The target is a bacterial glycine cleavage system H protein, a small lipoyl-bearing carrier that shuttles intermediates during glycine breakdown. Its sequence is: MTTYYSEDHEWITVEGDTATLGITKHAADQLGEVVFIEQQDSGEEFEKGGEIGVIESVKAASEIYAPLDGEITEVNEDLADNPSALNEDPEGAAWIYKIKLSDSSQLEDLMDLDGYKALIG

The site spans a group of strands, where glutamates lie among hydrophobic side chains, together with nearby loops and a helix. The binder is a nanobody, numbered sequentially along its chain and not by an antibody scheme, and it starts as: EVQLVESGGGVVQPGRSLRLSCAASGFTFRLSEMHWVRQAPGKGLEWIGNIRSRGITDYNPSLKSLVTISRDDSTNTLYLQMNSLRAEDTAIYYCARARSYLGDGTYYFDYWGKGTLVTVSS

Folding the sequences together gives this model.
């Protein structure tokens, strides 16, 4: 399993042609108290840079953008009832989607943890 | 490819109402935040308002009583209803898609339509 990071503050943990996607602790801290998340359904396809969800905090609403092409295979449905899980354990229990990758070469555009740490400084 | 195409502009008499449409394609419209912006002749851009997912709207306070923004996610169409039009409402009207950075609280317009001209003439 290998974890990649996007400039939009997502983490992607890849195993084979499937992956788990969520927001980083940095993103969760910047959002503040999350009160709502809007998620797509299983089976929805997406392209890199496209909207795949909305997170709303007490400060603002922000779209979640796809870090690569894929298809949603599983949605973490506990987040609808407990959106504050995104603040508590964003990189663990509060994963947002499981996805099937369309083109694993797109992982080359993402960064490892050291690269992400340099981004967020 | 993202496309935004406005329509419904034209010449209208003062006091009349007009509804503009913005046809969207190439992105997940229902999750997006959409805006209307206008530019009167010789003037800068004036923000009209926005509509977020779930239909939540916000408006320029000076225009709030005159305009309504709505969306139809089944047809990927954004609407601007304008009432009691006056000569100062003559402008090119644009729809635009906002893009924000997660947790940053800021946004910018990454795609704009070509605009539709509304002329209010007595």
């Amino acid at each position: 399993m290998t974890t990649y990071y996007s400039e939009d503050h997502e983490w992607i943990t890849v195993e084979g042609d499937t992956a788990t996607l969520g927001i980083t602790k940095h993103a969760a801290d910047q959002l503040g108290e999350v009160v709502f998340i809007e998620q797509q359904d299983s089976g929805e396809e997406f392209e890199k840079g496209g909207e795949i969800g909305v997170i709303e905090s007490v400060k603002a609403a922000s779209e979640i953008y796809a870090p690569l092409d894929g298809e949603i295979t599983e949605v973490n449905e506990d987040l609808a009832d407990n959106p504050s899980a995104l603040n508590e354990d964003p990189e663990g229990a509060a994963w947002i989607y499981k996805i099937k990758l369309s083109d694993s070469s797109q992982l080359e555009d993402l960064m490892d943890l050291d690269g992400y740490k340099a981004l967020i400084g | 490819e993202v496309q935004l195409v406005e329509s419904g502009g034209g010449v209208v008499q003062p006091g009349r109402s007009l509804r503009l449409s913005c046809a969207a394609s190439g992105f997940t419209f229902r999750l997006s935040e959409m805006h209307w912006v206008r530019q009167a002749p010789g003037k800068g851009l004036e923000w009209i308002g926005n509509i977020r997912s779930r239909g939540i709207t916000d408006y320029n306070p000076s225009l709030k009583s005159l305009v309504t923004i709505s969306r139809d996610d089944s047809t990927n169409t954004l609407y601007l209803q304008m009432n009691s039009l006056r000569a100062e409402d003559t402008a090119i009207y644009y729809c635009a898609r906002a893009r924000s950075y997660l947790g940053d609280g800021t946004y910018y317009f990454d795609y704009w339509g070509k605009g539709t001209l509304v002329t209010v003439s007595s």

All structures and outcomes below are computed predictions, not measurements, and real binding may differ.

In the starting model, the binder's Arg30 in CDR1, Arg52 and Arg54 in CDR2, and Arg97 in CDR3 form salt bridges with target glutamates. The binder's Leu31 rests against the strands, while its Leu102 reaches the helix. Each trial mutates the best design so far, called the reference, and is judged against it.

Trial 1 changes Leu102 to Ile and Gly103 to Val, both in CDR3, and the modelled interface improves. Ile102 keeps the leucine's contacts with the target's Ala27 and Leu31, exchanging Ile23 for Ser62. Gly103 only grazes the target, whereas valine settles against its His9, His26, Ala27 and Gln30. Nearby, the binder's Ser100 gains hydrogen bonds to the target backbone at Ala61 and Glu63, and its Arg99 gains a salt bridge with Glu51. Branched side chains may both fill space beside the helix and steady the loop, although their separate contributions are unknown. Both mutations enter the reference.

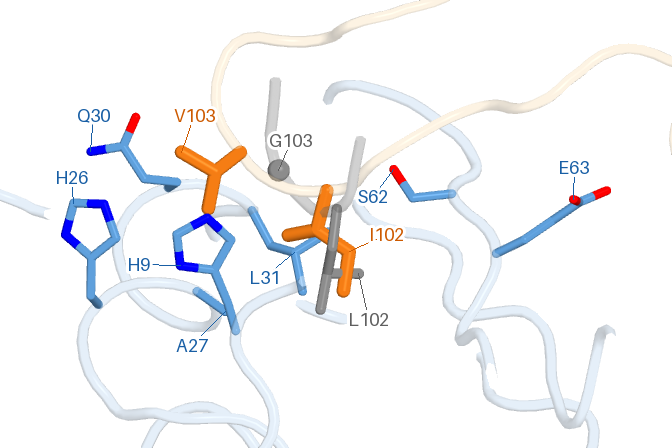
Leu102 to Ile and Gly103 to Val, with old side chains in gray, new ones in orange, and target residues including His9, Ala27, Gln30 and Leu31 in blue. In every panel, a dashed line is a polar contact in that particular model; some don't hold up in repeat predictions, and the text doesn't count them.

Trial 2 changes the binder's Leu31 to Ile in CDR1 and Arg54 to Lys in CDR2. The modelled interface deteriorates sharply, and the nanobody can no longer be placed reliably. In the reference, this leucine lies among the target's Glu38, Gln40, Glu51, Ile52 and Val54, while the arginine leans on Phe36 and pairs with Glu56. Isoleucine branches closer to the backbone, and lysine keeps the charge but lacks the flat guanidinium group, so either could spoil a close fit.

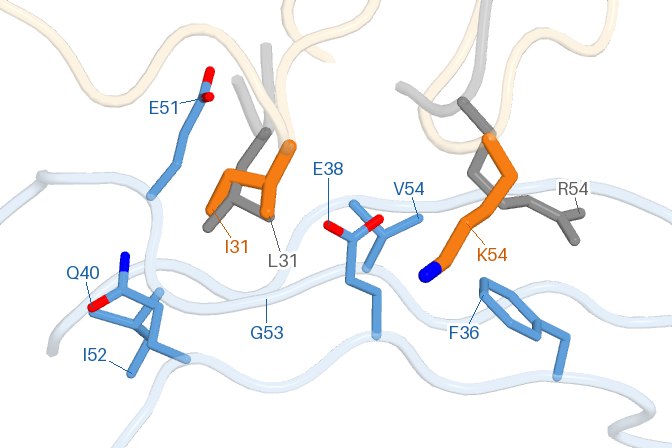
Binder Leu31 to Ile and Arg54 to Lys, beside the target's Phe36, Glu38, Gln40, Ile52 and Val54.

In trial 3, Glu33 to Tyr in CDR1 accompanies Arg99 to Leu in CDR3, and the modelled interface deteriorates severely. The reference's Glu33 has a backbone hydrogen bond with the target's Glu63. Its Arg99 bonds to the target backbone at Gly49, pairs with Glu51 and lies against Tyr65. Leucine cannot supply those polar interactions, which is a plausible cause, but the variant has no dependable pose in which to examine either mutation.

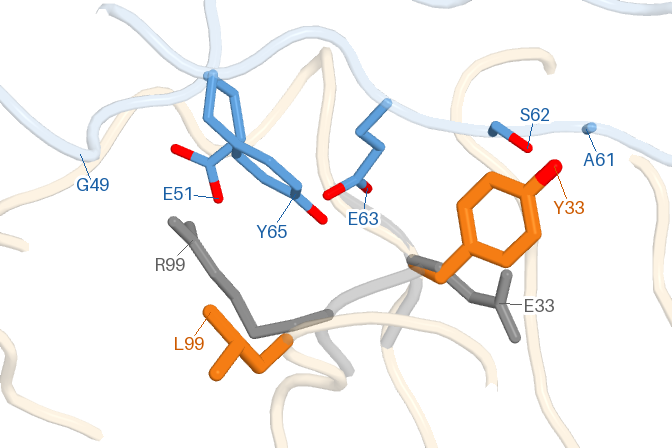
Glu33 to Tyr and Arg99 to Leu, laid onto the earlier design's pose near the target's Gly49, Glu51, Glu63 and Tyr65.

Trial 4 takes Arg52 to Leu in CDR2 and Arg97 to Asn in CDR3. A large deterioration of the modelled interface follows, leaving the binder's position uncertain. In the reference, Arg52 contacts the target's Ala61, and Arg97 forms a salt bridge with the target's Glu51. Removing two positive charges probably makes the binder a poorer match for this acidic surface.

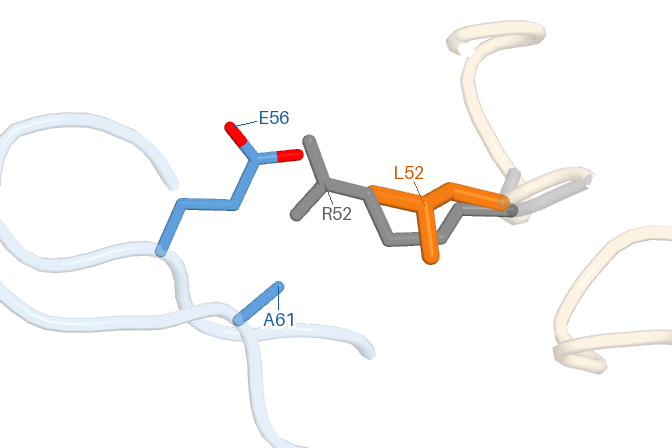
Arg52 to Leu, superimposed on the earlier design's pose with the target's Glu56 and Ala61.

With Ser53 to Ile in CDR2 and Ser100 to Asp in CDR3, trial 5 leaves the modelled interface essentially unchanged. Position 53 trades a hydrogen bond to the target's Glu38 for packing against Glu38 and Val54. Asp100 loses the serine's bond to the target's Ala61 but retains the backbone bonds with Glu63 and Tyr65. Gains and losses may cancel, or each may be small. The trial 1 design remains the reference.

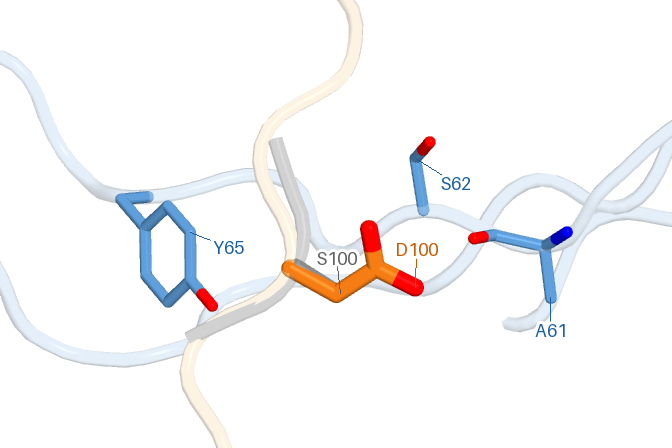
Ser100 to Asp, with the target's Ala61, Ser62 and Tyr65.

Trial 6 combines Thr28 to His in CDR1 with Arg54 to Leu in CDR2, and the modelled interface deteriorates greatly. No convincing pose emerges. Thr28 only brushes the target's Gln40 and Glu51, whereas Arg54 holds a salt bridge to the target's Glu56 that leucine cannot make. Together with trial 2, this casts suspicion on the loss of Arg54, though the bulkier histidine may contribute.

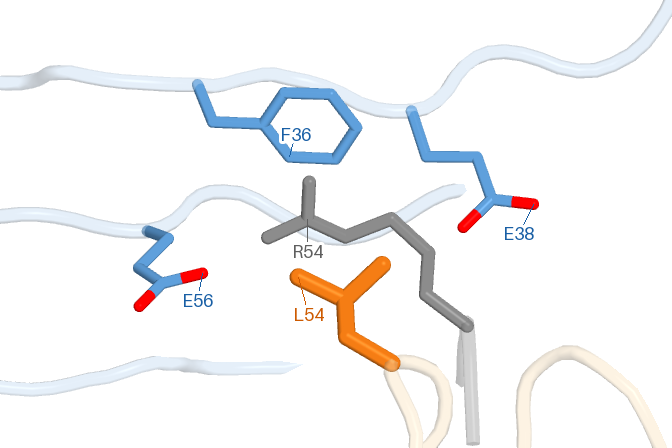
Arg54 to Leu, near the target's Phe36, Glu38 and Glu56.

Trial 7 pairs the binder's Leu31 to Ile with Tyr101 to Ser in CDR3. The modelled interface deteriorates. Ile31 still meets the target's Glu38, Glu51 and Ile52 but loses Gln40 and Val54, and Ser101 gives up the tyrosine's packing against the target's Asp8 and Tyr65. Other binder residues adjust: Arg99 switches its salt bridge from Glu51 to Asp8, and Glu33 loses its backbone bond to Glu63 and sits near that residue's like charge. Reduced packing could explain the decline. Because a pose survives here with Ile31, Lys54 probably contributes to the larger loss in trial 2.

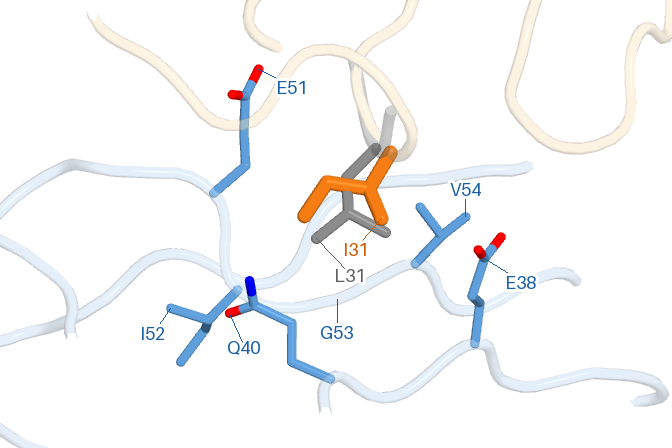
Binder Leu31 to Ile, among the target's Glu38, Gln40, Glu51, Ile52 and Val54.

When trial 8 changes Arg54 to His in CDR2 and Arg99 to Pro in CDR3, the modelled interface deteriorates steeply. The binder has no trustworthy placement. Histidine is shorter than arginine and mostly neutral, making it a doubtful partner for the target's Glu56. Proline cannot reproduce the bonds to the target's Gly49 and Glu51, and it may also distort CDR3.

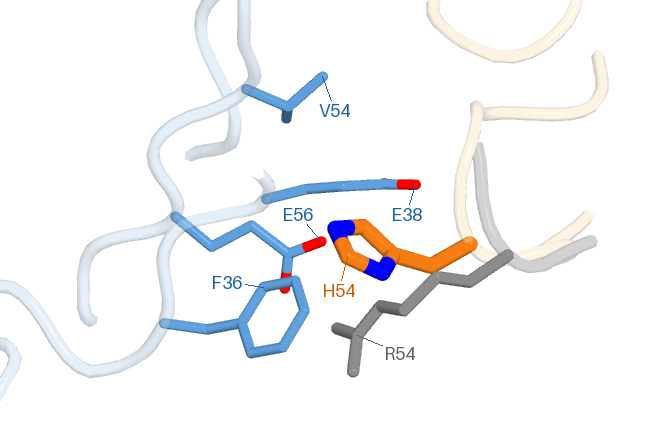
Arg54 to His, laid onto the earlier design's pose beside the target's Phe36, Glu38, Val54 and Glu56.

Trial 9 changes Arg52 to Tyr in CDR2 and Arg97 to Lys in CDR3. The modelled interface deteriorates heavily, again without a reliable pose. Tyrosine may fit poorly beside the target's Ala61, or lysine may miss the geometry that arginine achieves with the target's Glu51. Keeping a positive charge at position 97 is not enough to sustain this pair of mutations.

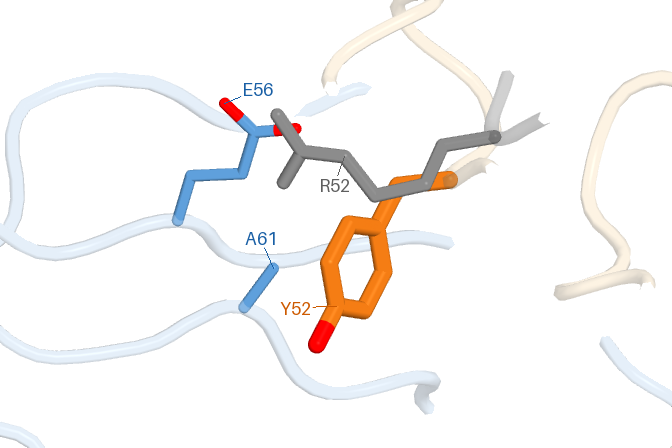
Arg52 to Tyr, with the target's Glu56 and Ala61.

In trial 10, Glu33 to Phe in CDR1 joins Ser100 to Thr in CDR3, and the modelled interface improves greatly. Phe33 lies across the target's Val54, Ala61, Ser62 and Glu63, replacing a negative charge near an acidic surface with a broad nonpolar ring. Thr100 loses the bond to the target's Ala61 but keeps backbone bonds with Glu63 and Tyr65, adding packing against Ser62 and another hydrogen bond to Glu63. Elsewhere, the binder's Arg52 regains its starting salt bridge with Glu56 and its Ile102 reaches His9, while its Ser32 and Arg99 lose bonds to Glu51 and its Tyr101 leaves Asp8.

Better coverage of the strands seems to outweigh these losses, although neither mutation is tested alone. The tolerance of a ring at position 33 also suggests that trial 3 suffers from Leu99, or else from the tyrosine hydroxyl. Phe33 and Thr100 are carried forward.

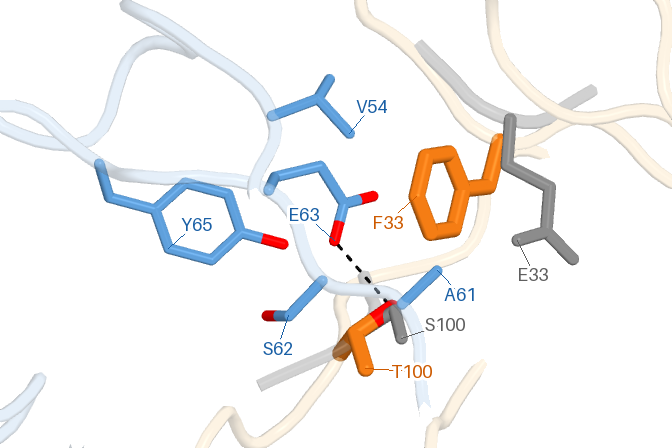
Glu33 to Phe and Ser100 to Thr, with the target's Val54, Ala61, Ser62, Glu63 and Tyr65.

Trial 11 changes Arg30 to Ser in CDR1 and Val103 to Gly in CDR3. Against the new reference, the modelled interface deteriorates sharply. Ser30 loses the salt bridge with the target's Glu38 and finds no lasting replacement. Gly103 merely skims the surface where valine packs against the target's His9 and Gln30. The binder's Arg52 also loses its bridge to Glu56, so this trial alone leaves several possible causes.

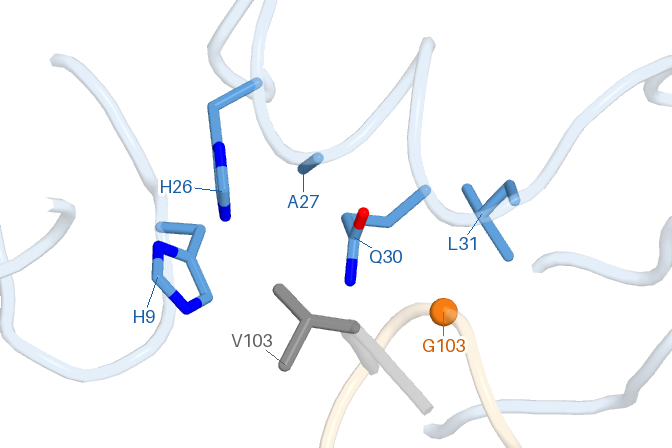
Val103 to Gly, near the target's His9, His26, Ala27, Gln30 and Leu31.

Trial 12 introduces Thr28 to Ser in CDR1 and Tyr101 to Leu in CDR3, and the modelled interface deteriorates. Before and after, position 28 has only glancing contact with the target's Gln40 and Glu51, as does position 101 with the target's Ser62. The contacts do not explain this result.

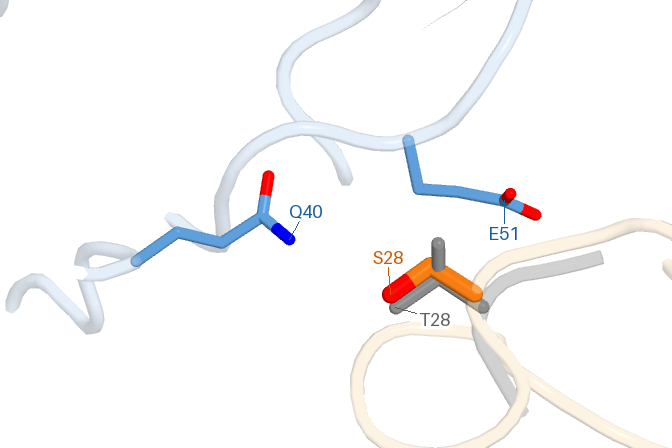
Thr28 to Ser, beside the target's Gln40 and Glu51.

Trial 13 changes Arg30 to Lys in CDR1 and Tyr101 to Ile in CDR3. The modelled interface improves. Lys30 gives up the salt bridge with the target's Glu38 and only grazes Gln40, while Ile101 makes no persistent target contact. The binder's Val103 gains packing against Ala27 on the target helix, but the contacts offer little further explanation. The bridge from position 30 appears dispensable, which points toward Gly103 as the problem in trial 11. Both mutations join the reference.

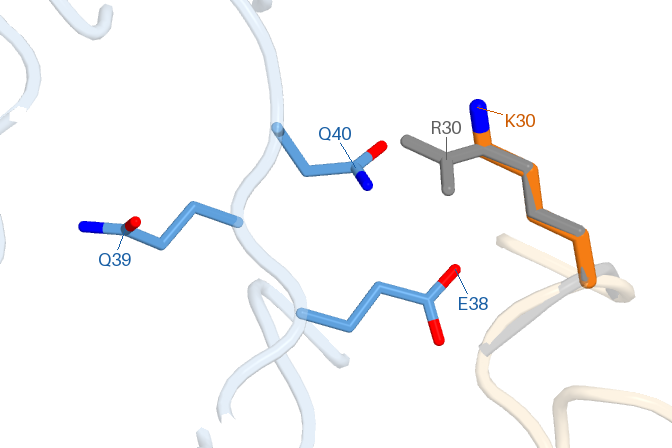
Arg30 to Lys, with the target's Glu38, Gln39 and Gln40.

In trial 14, the mutations are Ser32 to Asn in CDR1 and Ala98 to Met in CDR3, and the modelled interface deteriorates severely. No credible pose remains. Both original residues are small and scarcely meet the target, Ser32 near its Glu51 and Ala98 near its Glu63 and Tyr65. Larger side chains may crowd the interface or displace neighbouring loop residues that make closer contacts.

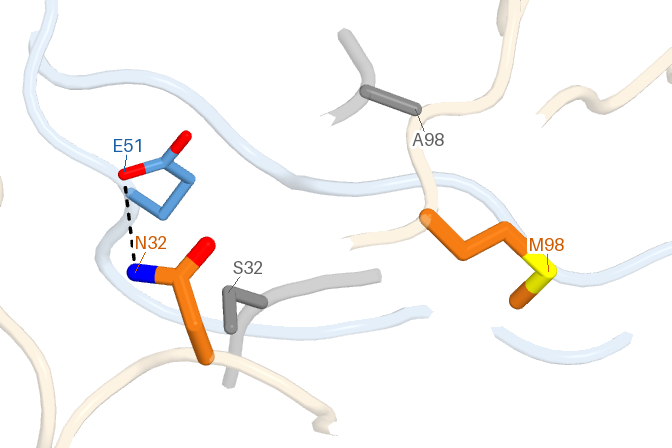
Ser32 to Asn and Ala98 to Met, with the target's Glu51.

Trial 15 changes Ile102 to Leu and Val103 to Gly, restoring the starting residues at these CDR3 positions. The modelled interface deteriorates greatly. Leu102 keeps the target's His9 and Ala27 but loses its Leu31 and Ser62. Gly103 forms a backbone hydrogen bond with the target's Ser62 in place of the valine's packing against His9, Ala27 and Gln30, and the binder's Thr100 rearranges its hydrogen bonds. The result agrees with trials 1 and 11 in suggesting that side-chain packing beside the helix matters.

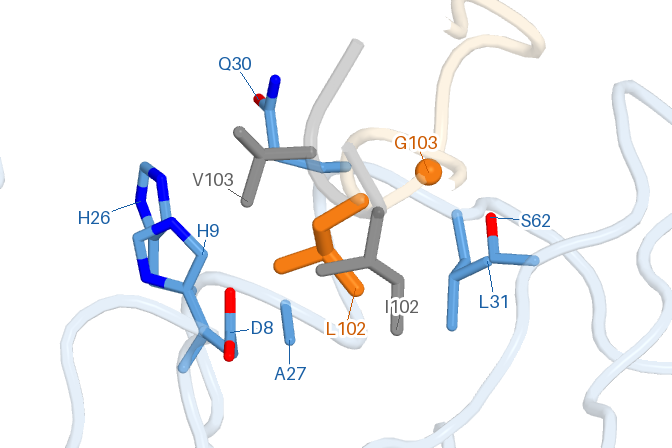
Ile102 to Leu and Val103 to Gly, near the target's His9, Ala27, Gln30, Leu31 and Ser62.

The best design overall is that of trial 13, which differs from the start by Lys30, Phe33, Thr100, Ile101, Ile102 and Val103. Its modelled interface is greatly improved over the starting one and is predicted with confidence. Its sequence is: EVQLVESGGGVVQPGRSLRLSCAASGFTFKLSFMHWVRQAPGKGLEWIGNIRSRGITDYNPSLKSLVTISRDDSTNTLYLQMNSLRAEDTAIYYCARARTIIVDGTYYFDYWGKGTLVTVSS

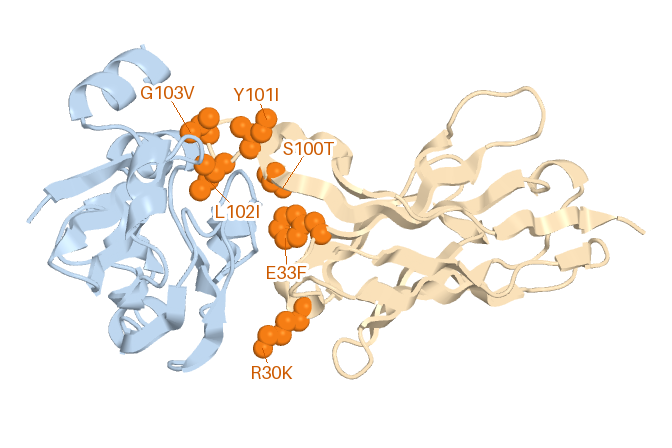
The whole final complex, with the target in pale blue, the binder in pale orange and the side chains that differ from the start as orange spheres.

The predictions favor a binder that covers two patches with nonpolar side chains. On the target's strands, these are leucine at binder position 31 and phenylalanine at 33, both touching the target's Val54. Beside the target's helix and His9, they are isoleucine at 102 and valine at 103. Between the patches, threonine at 100 suits a stretch of CDR3 that makes backbone hydrogen bonds with the target's Glu63 and Tyr65.

Around this packing, the predictions favor retaining the binder's arginines: Arg54 against the target's Phe36 and Glu56, Arg97 against Glu51, Arg99 against Asp8, Gly49 and Tyr65, and Arg52 against Ala61. Binder positions 30 and 101 need no firm target contact, although their identity can still matter. The changes to avoid are replacing those arginines, even with lysine at 54 or 97, putting isoleucine at 31 or glycine at 103, and enlarging positions 32 and 98 together. Since every trial changes two residues, each preference for a single position remains an inference.